Engineer: Which surface of this YdhG-like domain-containing protein does the minibinder cover?

Target: MSTNTETQKSARTSQGFTDDEKAAMRERAKELKAEARISKNKAEGENAALAAIAAMQEPDRSMAARLHEIIKANAPSLSAKTWYGMPAYADNDGNVICFFQSAEKFKARYATLGFNDRAKLDEGDMWPTAFALKGLTAVEEARIVALVKKAVS

Starting binder: MTENELIEEIRRLRDAAKTPEEGYRGVKEAIRLMREVFPEYNLDDPEEIIWELANDPALSGGEPTAEAYRVALQLAVDISYMMAMRRRRQ

In silico complex, binder last:
Amino acid sequence: MSTNTETQKSARTSQGFTDDEKAAMRERAKELKAEARISKNKAEGENAALAAIAAMQEPDRSMAARLHEIIKANAPSLSAKTWYGMPAYADNDGNVICFFQSAEKFKARYATLGFNDRAKLDEGDMWPTAFALKGLTAVEEARIVALVKKAVS
Amino acid sequence: MTENELIEEIRRLRDAAKTPEEGYRGVKEAIRLMREVFPEYNLDDPEEIIWELANDPALSGGEPTAEAYRVALQLAVDISYMMAMRRRRQ
């Protein structure tokens, strides 16, 4: 593929996106259209997040529900919504600070609690931005409370 | 330019888009920067999806408004996150 198709596009290393990835992008576009039509209603965003949680399989559903409570209690400045169909928690400017990715949705062996670049977790030159979650004990919950409070500080 | 710098620059373009012309230029610039930061990906489909949102009649009823372009720029932010996460898995 170096002429018409003589030097195939496959000789170039550019990667396309799968149908699932493109569908995720289109789903995000639909979420953004819905957000633009609904005047910024925290209850509507929370209802969407809770619906996403309810659709998860266990143990992720119980973990996500508990994280929702922890974040709501400890970072009340964040508003719940969905982001790529995941429960997500955004600042007043709409920037997603953290999100919960179920193991099933990502086809992974564990769920993920992730933090985006606006989360204030900076500490020196290296800090964590995501955690694998397989369960929530009191120890993990206490760690998450501290992380969430720091992320919004 | 890093992935985080890209995301912050797209946010700046979104916030600066006060007119349809500024919005249009902002979307073009965001896509250019996304291609620069992620040269290993073919962005034709993501670009198409971003422009489809900008031009969606549900947002503006006709010609795109500055607000429609800001919504499209937010999609560019969200897609950039997705691409950064995909890169890290590889």
């Amino acid at each position: 593929m170096s002429t018409n198709t003589e030097t195939q596009k496959s000789a170039r290393t550019s990667q396309g996106f799968t149908d699932d990835e493109k569908a995720a992008m289109r789903e995000r576009a639909k979420e953004l259209k819905a957000e633009a039509r609904i005047s910024k209603n925290k209850a509507e965003g929370e209802n969407a997040a809770l619906a996403a949680i309810a659709a998860m399989q266990e143990p992720d559903r119980s973990m996500a529900a508990r994280l929702h409570e922890i974040i709501k209690a400890n970072a009340p400045s964040l508003s719940a919504k969905t982001w790529y169909g995941m429960p997500a928690y955004a600042d007043n400017d709409g920037n997603v600070i953290c999100f919960f990715q179920s193991a099933e949705k990502f086809k992974a062996r564990y769920a993920t609690l992730g933090f985006n670049d606006r989360a204030k977790l900076d500490e020196g030159d290296m800090w964590p931005t995501a955690f694998a979650l397989k369960g929530l004990t009191a120890v993990e919950e206490a760690r998450i409370v501290a992380l969430v409070k720091k992320a919004v500080s | 330019m890093t992935e985080n710098e890209l995301i912050e620059e797209i946010r700046r373009l979104r916030d600066a888009a006060k007119t349809p012309e500024e919005g249009y230029r902002g979307v073009k610039e965001a896509i250019r920067l996304m291609r620069e930061v992620f040269p290993e990906y073919n962005l034709d489909d993501p670009e198409e999806i971003i422009w489809e949102l900008a031009n969606d009649p549900a947002l503006s009823g006709g010609e795109p408004t500055a607000e429609a372009y800001r919504v499209a720029l937010q999609l560019a932010v969200d897609i950039s996150y997705m691409m950064a996460m995909r890169r890290r898995r590889q």

Analyst: It covers the target's loop around F17, the helix running from E21 through K33, and patches at W83 and Y84 and at N116 to R118. All structures and binding effects here are computed predictions, not experimental findings. Each variant is compared with the incumbent, the best design so far.

Engineer: Choose one label for Y41->P, I79->V and R89->Q together: beneficial, detrimental or neutral.

Analyst: Neutral, by prediction. Proline in the binder's loop trades target Q15 for G16 but still touches F17. Valine, though smaller than isoleucine, keeps the contact with target M25 and the backbone hydrogen bond to Y84. Binder R89 has little contact to lose. The starting design stays.

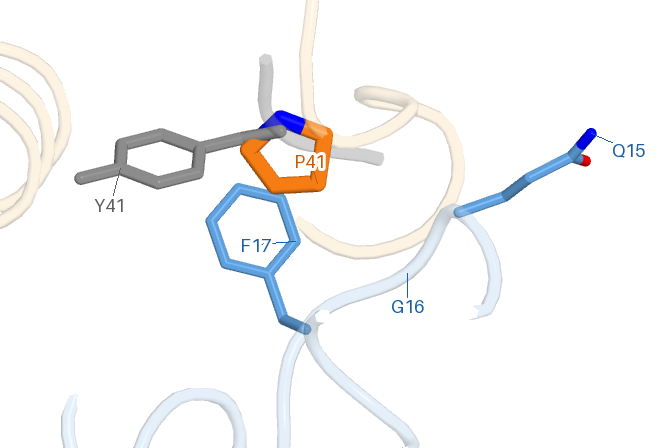
Y41->P beside target Q15, G16 and F17, with the old side chain gray, the new one orange and target residues blue. Dashes in these pictures mark polar contacts in a single prediction; the text counts only contacts that most of the models share.

Engineer: Hypothetically, would Y41->A, N42->E and R86->E make binding worse or better?

Analyst: Worse in the prediction, so they are dropped. The binder's loop loses its packing against target F17 and its backbone hydrogen bonds with Q15. Reversing the charge at 86 turns a salt bridge with target E21 into likely repulsion, and a new bridge to target R12 apparently cannot offset these losses.

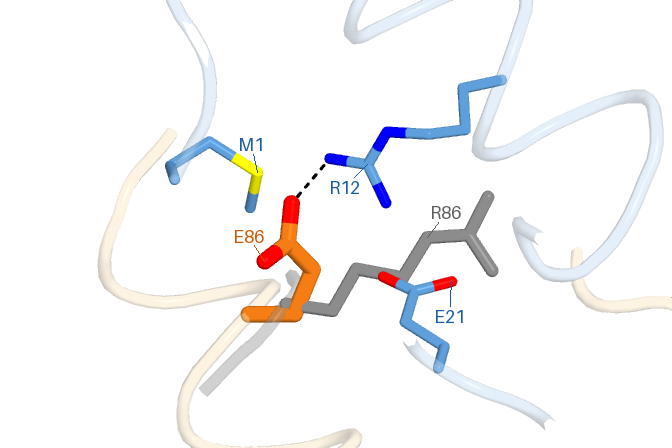
R86->E near target R12 and E21, with the old binder laid onto the new pose.

Engineer: Should I expect L43->R, P46->F and Y81->F to leave binding intact, or change it?

Analyst: Expect a change for the worse. Position 43 lets go of target F17, 46 loses target M25, and 81 loses target W83 and the hydrogen bond to D117. The backbone bonds to target Q15 also vanish, suggesting a disturbed binder loop. The incumbent stands.

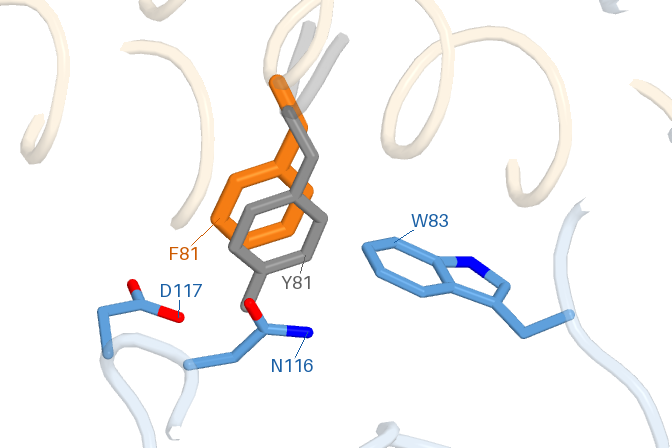
Y81->F beside target W83, N116 and D117.

Engineer: Are N4->M, D56->G and D78->G beneficial, detrimental or neutral?

Analyst: Neutral as modelled, and not kept. Binder N4 is peripheral, but D56 gives up a salt bridge with target K33, and D78 gives up one with target R28 along with hydrogen bonds to W83 and Y84. The contacts do not explain why this costs so little.

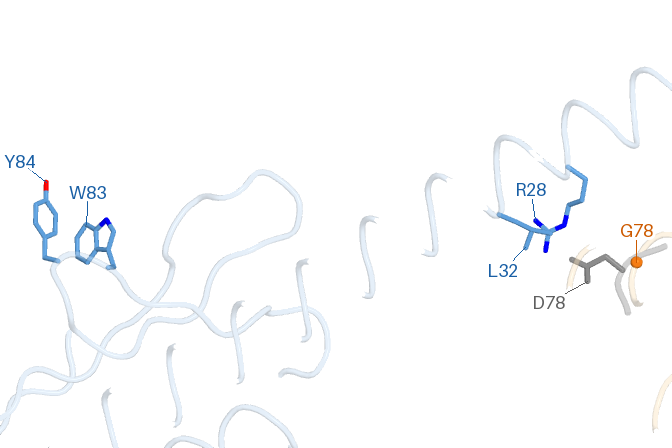
D78->G among target R28, L32, W83 and Y84.

Engineer: Would N42->D with Y81->M make this binder worse or better?

Analyst: Neither, by prediction, so the incumbent stays. Position 42 bonds to target Q15 through its backbone, which aspartate also supplies. Methionine at 81 still lies against target W83 and N116, so tyrosine's hydrogen bond to target D117 looks dispensable.

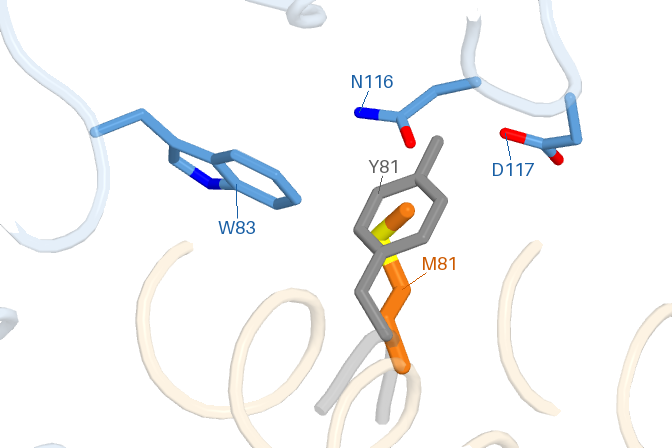
Y81->M beside target W83, N116 and D117.

Engineer: Do E52->V and L59->F leave binding intact, or change it?

Analyst: They leave predicted binding intact, and neither is adopted. Valine forfeits a salt bridge with target R26, while the larger phenylalanine keeps target K33 and reaches A36. Loss and gain may cancel, or both may be minor.

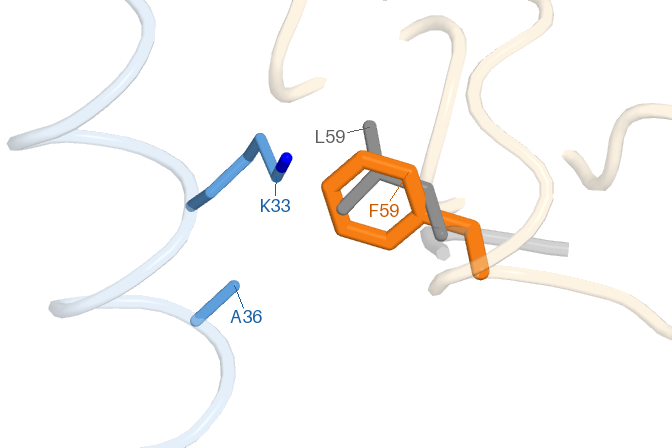
L59->F next to target K33 and A36.

Engineer: Which label fits Y41->F with Y81->M: beneficial, detrimental or neutral?

Analyst: Neutral is the prediction, and the incumbent remains. Phenylalanine covers target Q15 and F17 as tyrosine does, suggesting that the hydroxyl at 41 adds little. Methionine again keeps target W83 and N116 while losing D117.

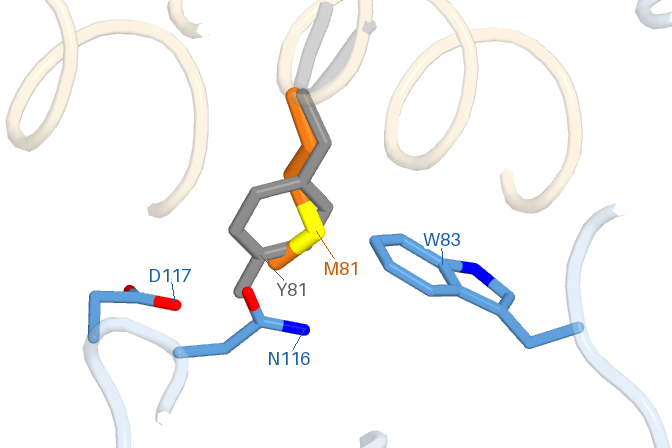
Y81->M with target W83, N116 and D117.

Engineer: Would combining Y41->F, N42->D and Y81->M be worse or better?

Analyst: Neither better nor worse, as computed. The ring at 41 still meets target F17, the backbone at 42 still pairs with target Q15, and methionine behaves as before. These tolerated substitutions add up to no gain, so the starting design stays.

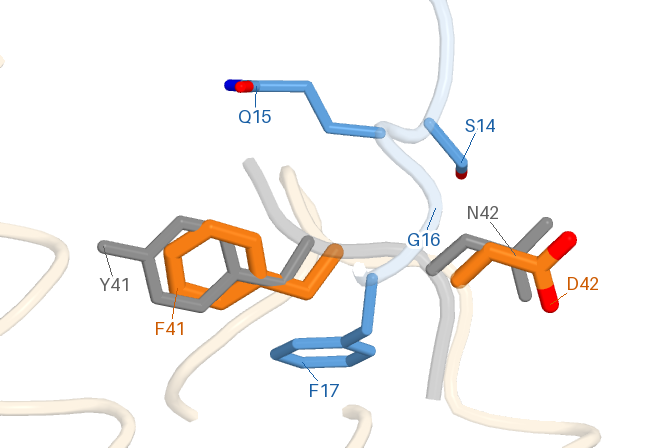
N42->D and Y41->F along target S14, Q15, G16 and F17.

Engineer: Should I expect Y81->L and M82->F to leave binding intact, or change it?

Analyst: Expect a large change for the better, making this variant the incumbent. Phenylalanine keeps methionine's contacts with target E21, M25 and Y84 and adds F17 and F106. Leucine holds target W83 and N116 without D117, and binder M85 now meets that tryptophan too. The ring plausibly fills an aromatic pocket better, although neither substitution is tested alone.

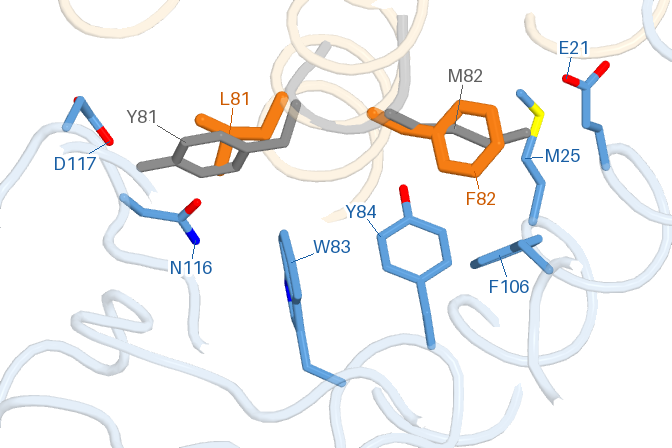
M82->F and Y81->L among target E21, M25, W83, Y84, F106 and N116.

Engineer: Choose a label for L59->A with D78->F: beneficial, detrimental or neutral.

Analyst: Strongly detrimental in the prediction, so both are discarded. Alanine no longer reaches target K33. Phenylalanine touches target M25 and R28 but loses aspartate's salt bridge and hydrogen bonds, and binder E8 and R11 lose their bridges to target R118 and D117. Since glycine at 78 is tolerated in the starting design, added bulk is a likelier cause than lost charge, though position 59 may contribute.

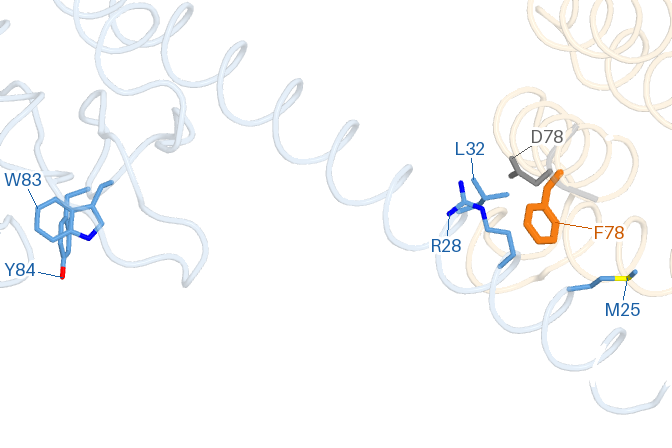
D78->F among target M25, R28, W83 and Y84.

Engineer: Hypothetically, would D56->E and I79->F make binding worse or better?

Analyst: Better, as modelled, and both join the incumbent. The longer glutamate preserves the salt bridge with target K33. Phenylalanine retains isoleucine's contacts and adds packing against target Y84. Either could supply the gain, which comes even as binder L53 leaves target A29 and binder L59 leaves target K33.

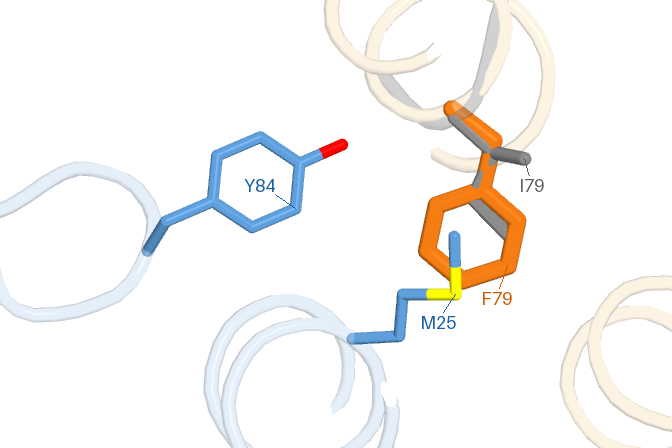
I79->F beside target M25 and Y84.

Engineer: Do R11->K and V71->I leave binding intact, or change it?

Analyst: They change predicted binding greatly for the worse, and the incumbent stays. Isoleucine adds target L32 to its contact with A36, but lysine loses arginine's salt bridge with target D117 and its packing on R118. Binder E8 loses its bridge too. Arginine's reach and flat, branched tip may provide something that charge alone cannot.

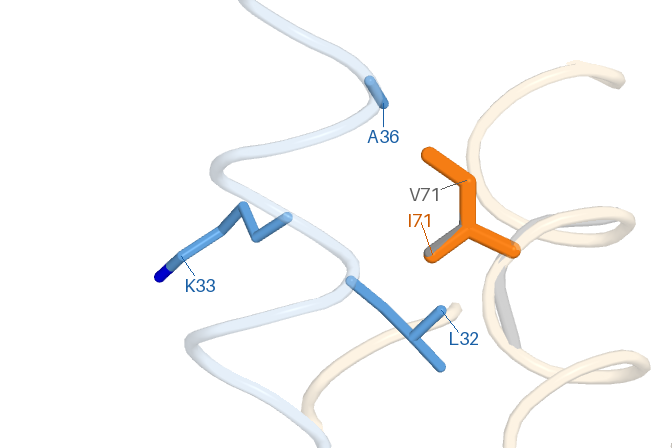
V71->I near target L32, K33 and A36, with the old binder laid onto the new pose.

Engineer: Are E56->Q and L75->V beneficial, detrimental or neutral?

Analyst: Severely detrimental, by prediction, so neither is kept. Uncharged glutamine cannot form the salt bridge with target K33, and the shorter valine loses target R28. Binder F79 and F82 also stop packing against target Y84 and F106, respectively. An earlier variant tolerates losing the charge at 56, which casts suspicion on valine without isolating it.

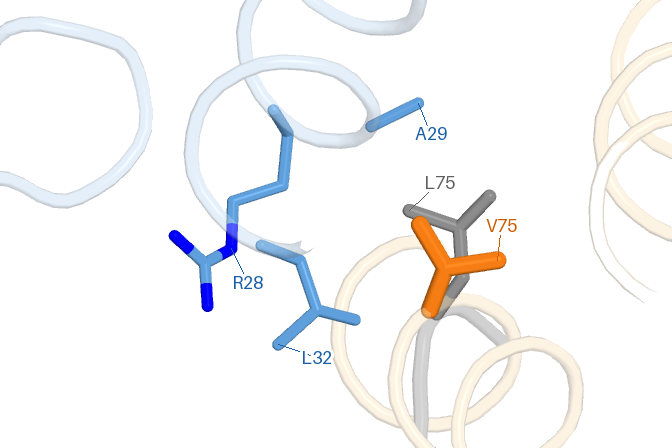
L75->V facing target R28, A29 and L32.

Engineer: Would V71->L, F79->N and L81->Q make binding worse or better?

Analyst: Better in the prediction, and this variant becomes the incumbent. Leucine keeps target A36. Asparagine exchanges ring packing on target M25 and Y84 for a side-chain hydrogen bond to that tyrosine. Glutamine stays against target W83 and N116 and restores a hydrogen bond to D117, which binder I7 now touches too. Polar groups seem to suit these positions when they find partners, but the credit cannot be divided.

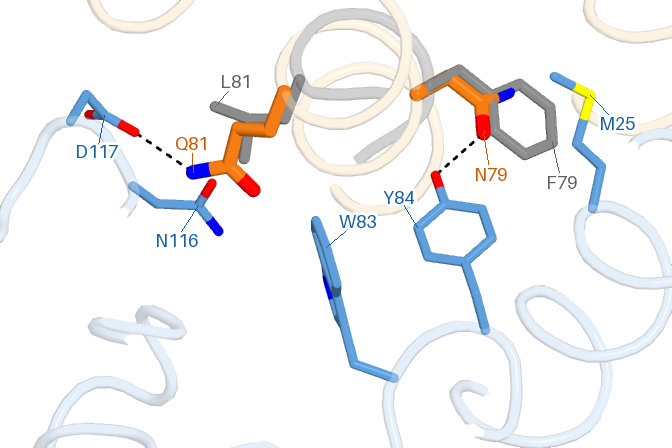
L81->Q and F79->N among target M25, W83, Y84, N116 and D117.

Engineer: Should I expect I7->V and F82->H to leave binding intact, or change it?

Analyst: Expect it to become much worse, so the incumbent holds. Valine only grazes target D117. Histidine keeps target Y84 but loses E21, M25 and F106. A smaller, more polar ring probably fits this largely hydrophobic pocket poorly, though the shortening at 7 may also count.

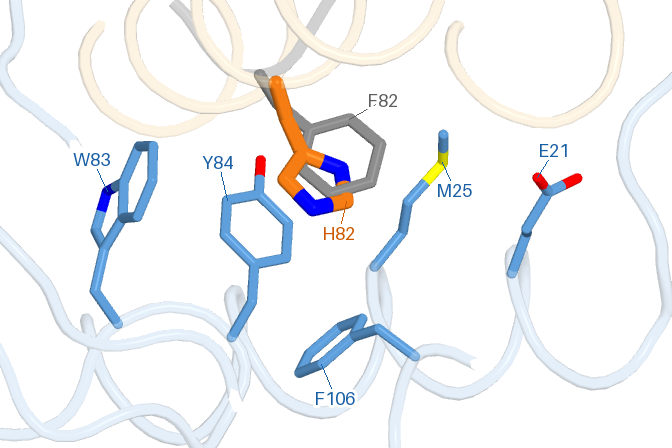
F82->H among target E21, M25, Y84 and F106.

Engineer: Choose one label for R11->H with Q90->H: beneficial, detrimental or neutral.

Analyst: Detrimental, as computed, and both are dropped. Histidine at 11 still rests on target R118 but loses the hydrogen bond to N95 and the salt bridge with D117. Binder Q90 has only a faint contact with target Q15 to lose, so the shorter, mostly uncharged side chain at 11 is the likelier cause.

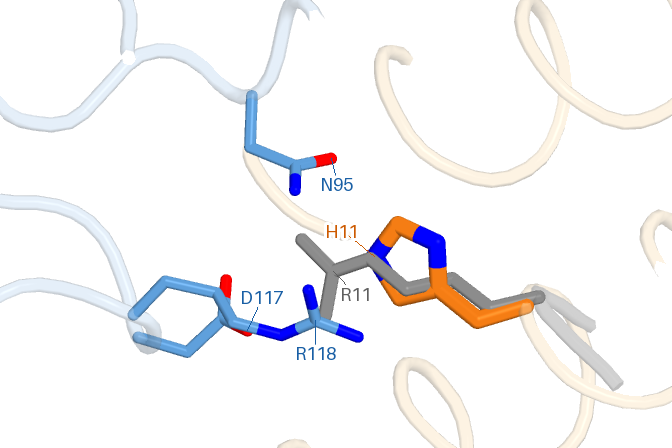
R11->H beside target N95, D117 and R118.

Engineer: Which design is best overall?

Analyst: The incumbent carrying D56->E, V71->L, I79->N, Y81->Q and M82->F. It is predicted to bind far better than the start, and its interface is modelled with confidence.

Final binder: MTENELIEEIRRLRDAAKTPEEGYRGVKEAIRLMREVFPEYNLDDPEEIIWELANEPALSGGEPTAEAYRLALQLAVDNSQFMAMRRRRQ

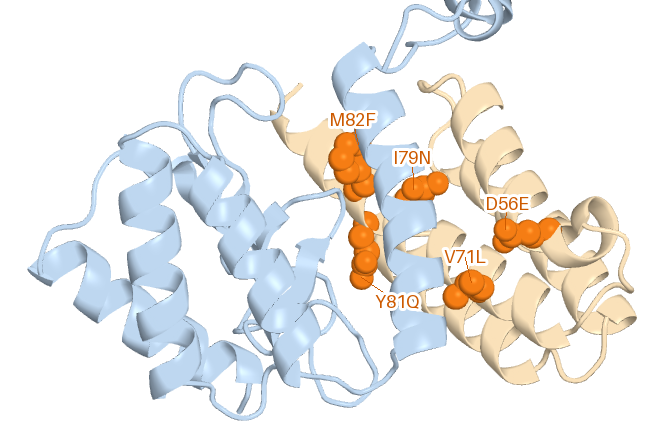
The final complex, with the target pale blue, the binder pale orange and side chains that differ from the start as orange spheres.

Engineer: What does this target want from a binder?

Analyst: The predictions favor phenylalanine at binder position 82, among target M25, Y84 and F106, leucine at 75 against target R28 and L32, and arginine at 11 reaching target N95 and D117. They also favor arginine at 86 opposite target E21, and a binder loop that pairs its backbone with target Q15 while covering F17. Binder positions 79 and 81 accept varied side chains, with amides that hydrogen bond to target Y84 and D117 in the best design. Glutamate at 56 suits target K33, although that salt bridge appears optional.

The predictions disfavor bulk at binder position 78, valine at 75, histidine at 82, lysine or histidine at 11, a negative charge at 86, and loop changes that break the pairing with target Q15. Because the substitutions come in groups, each of these preferences is an inference.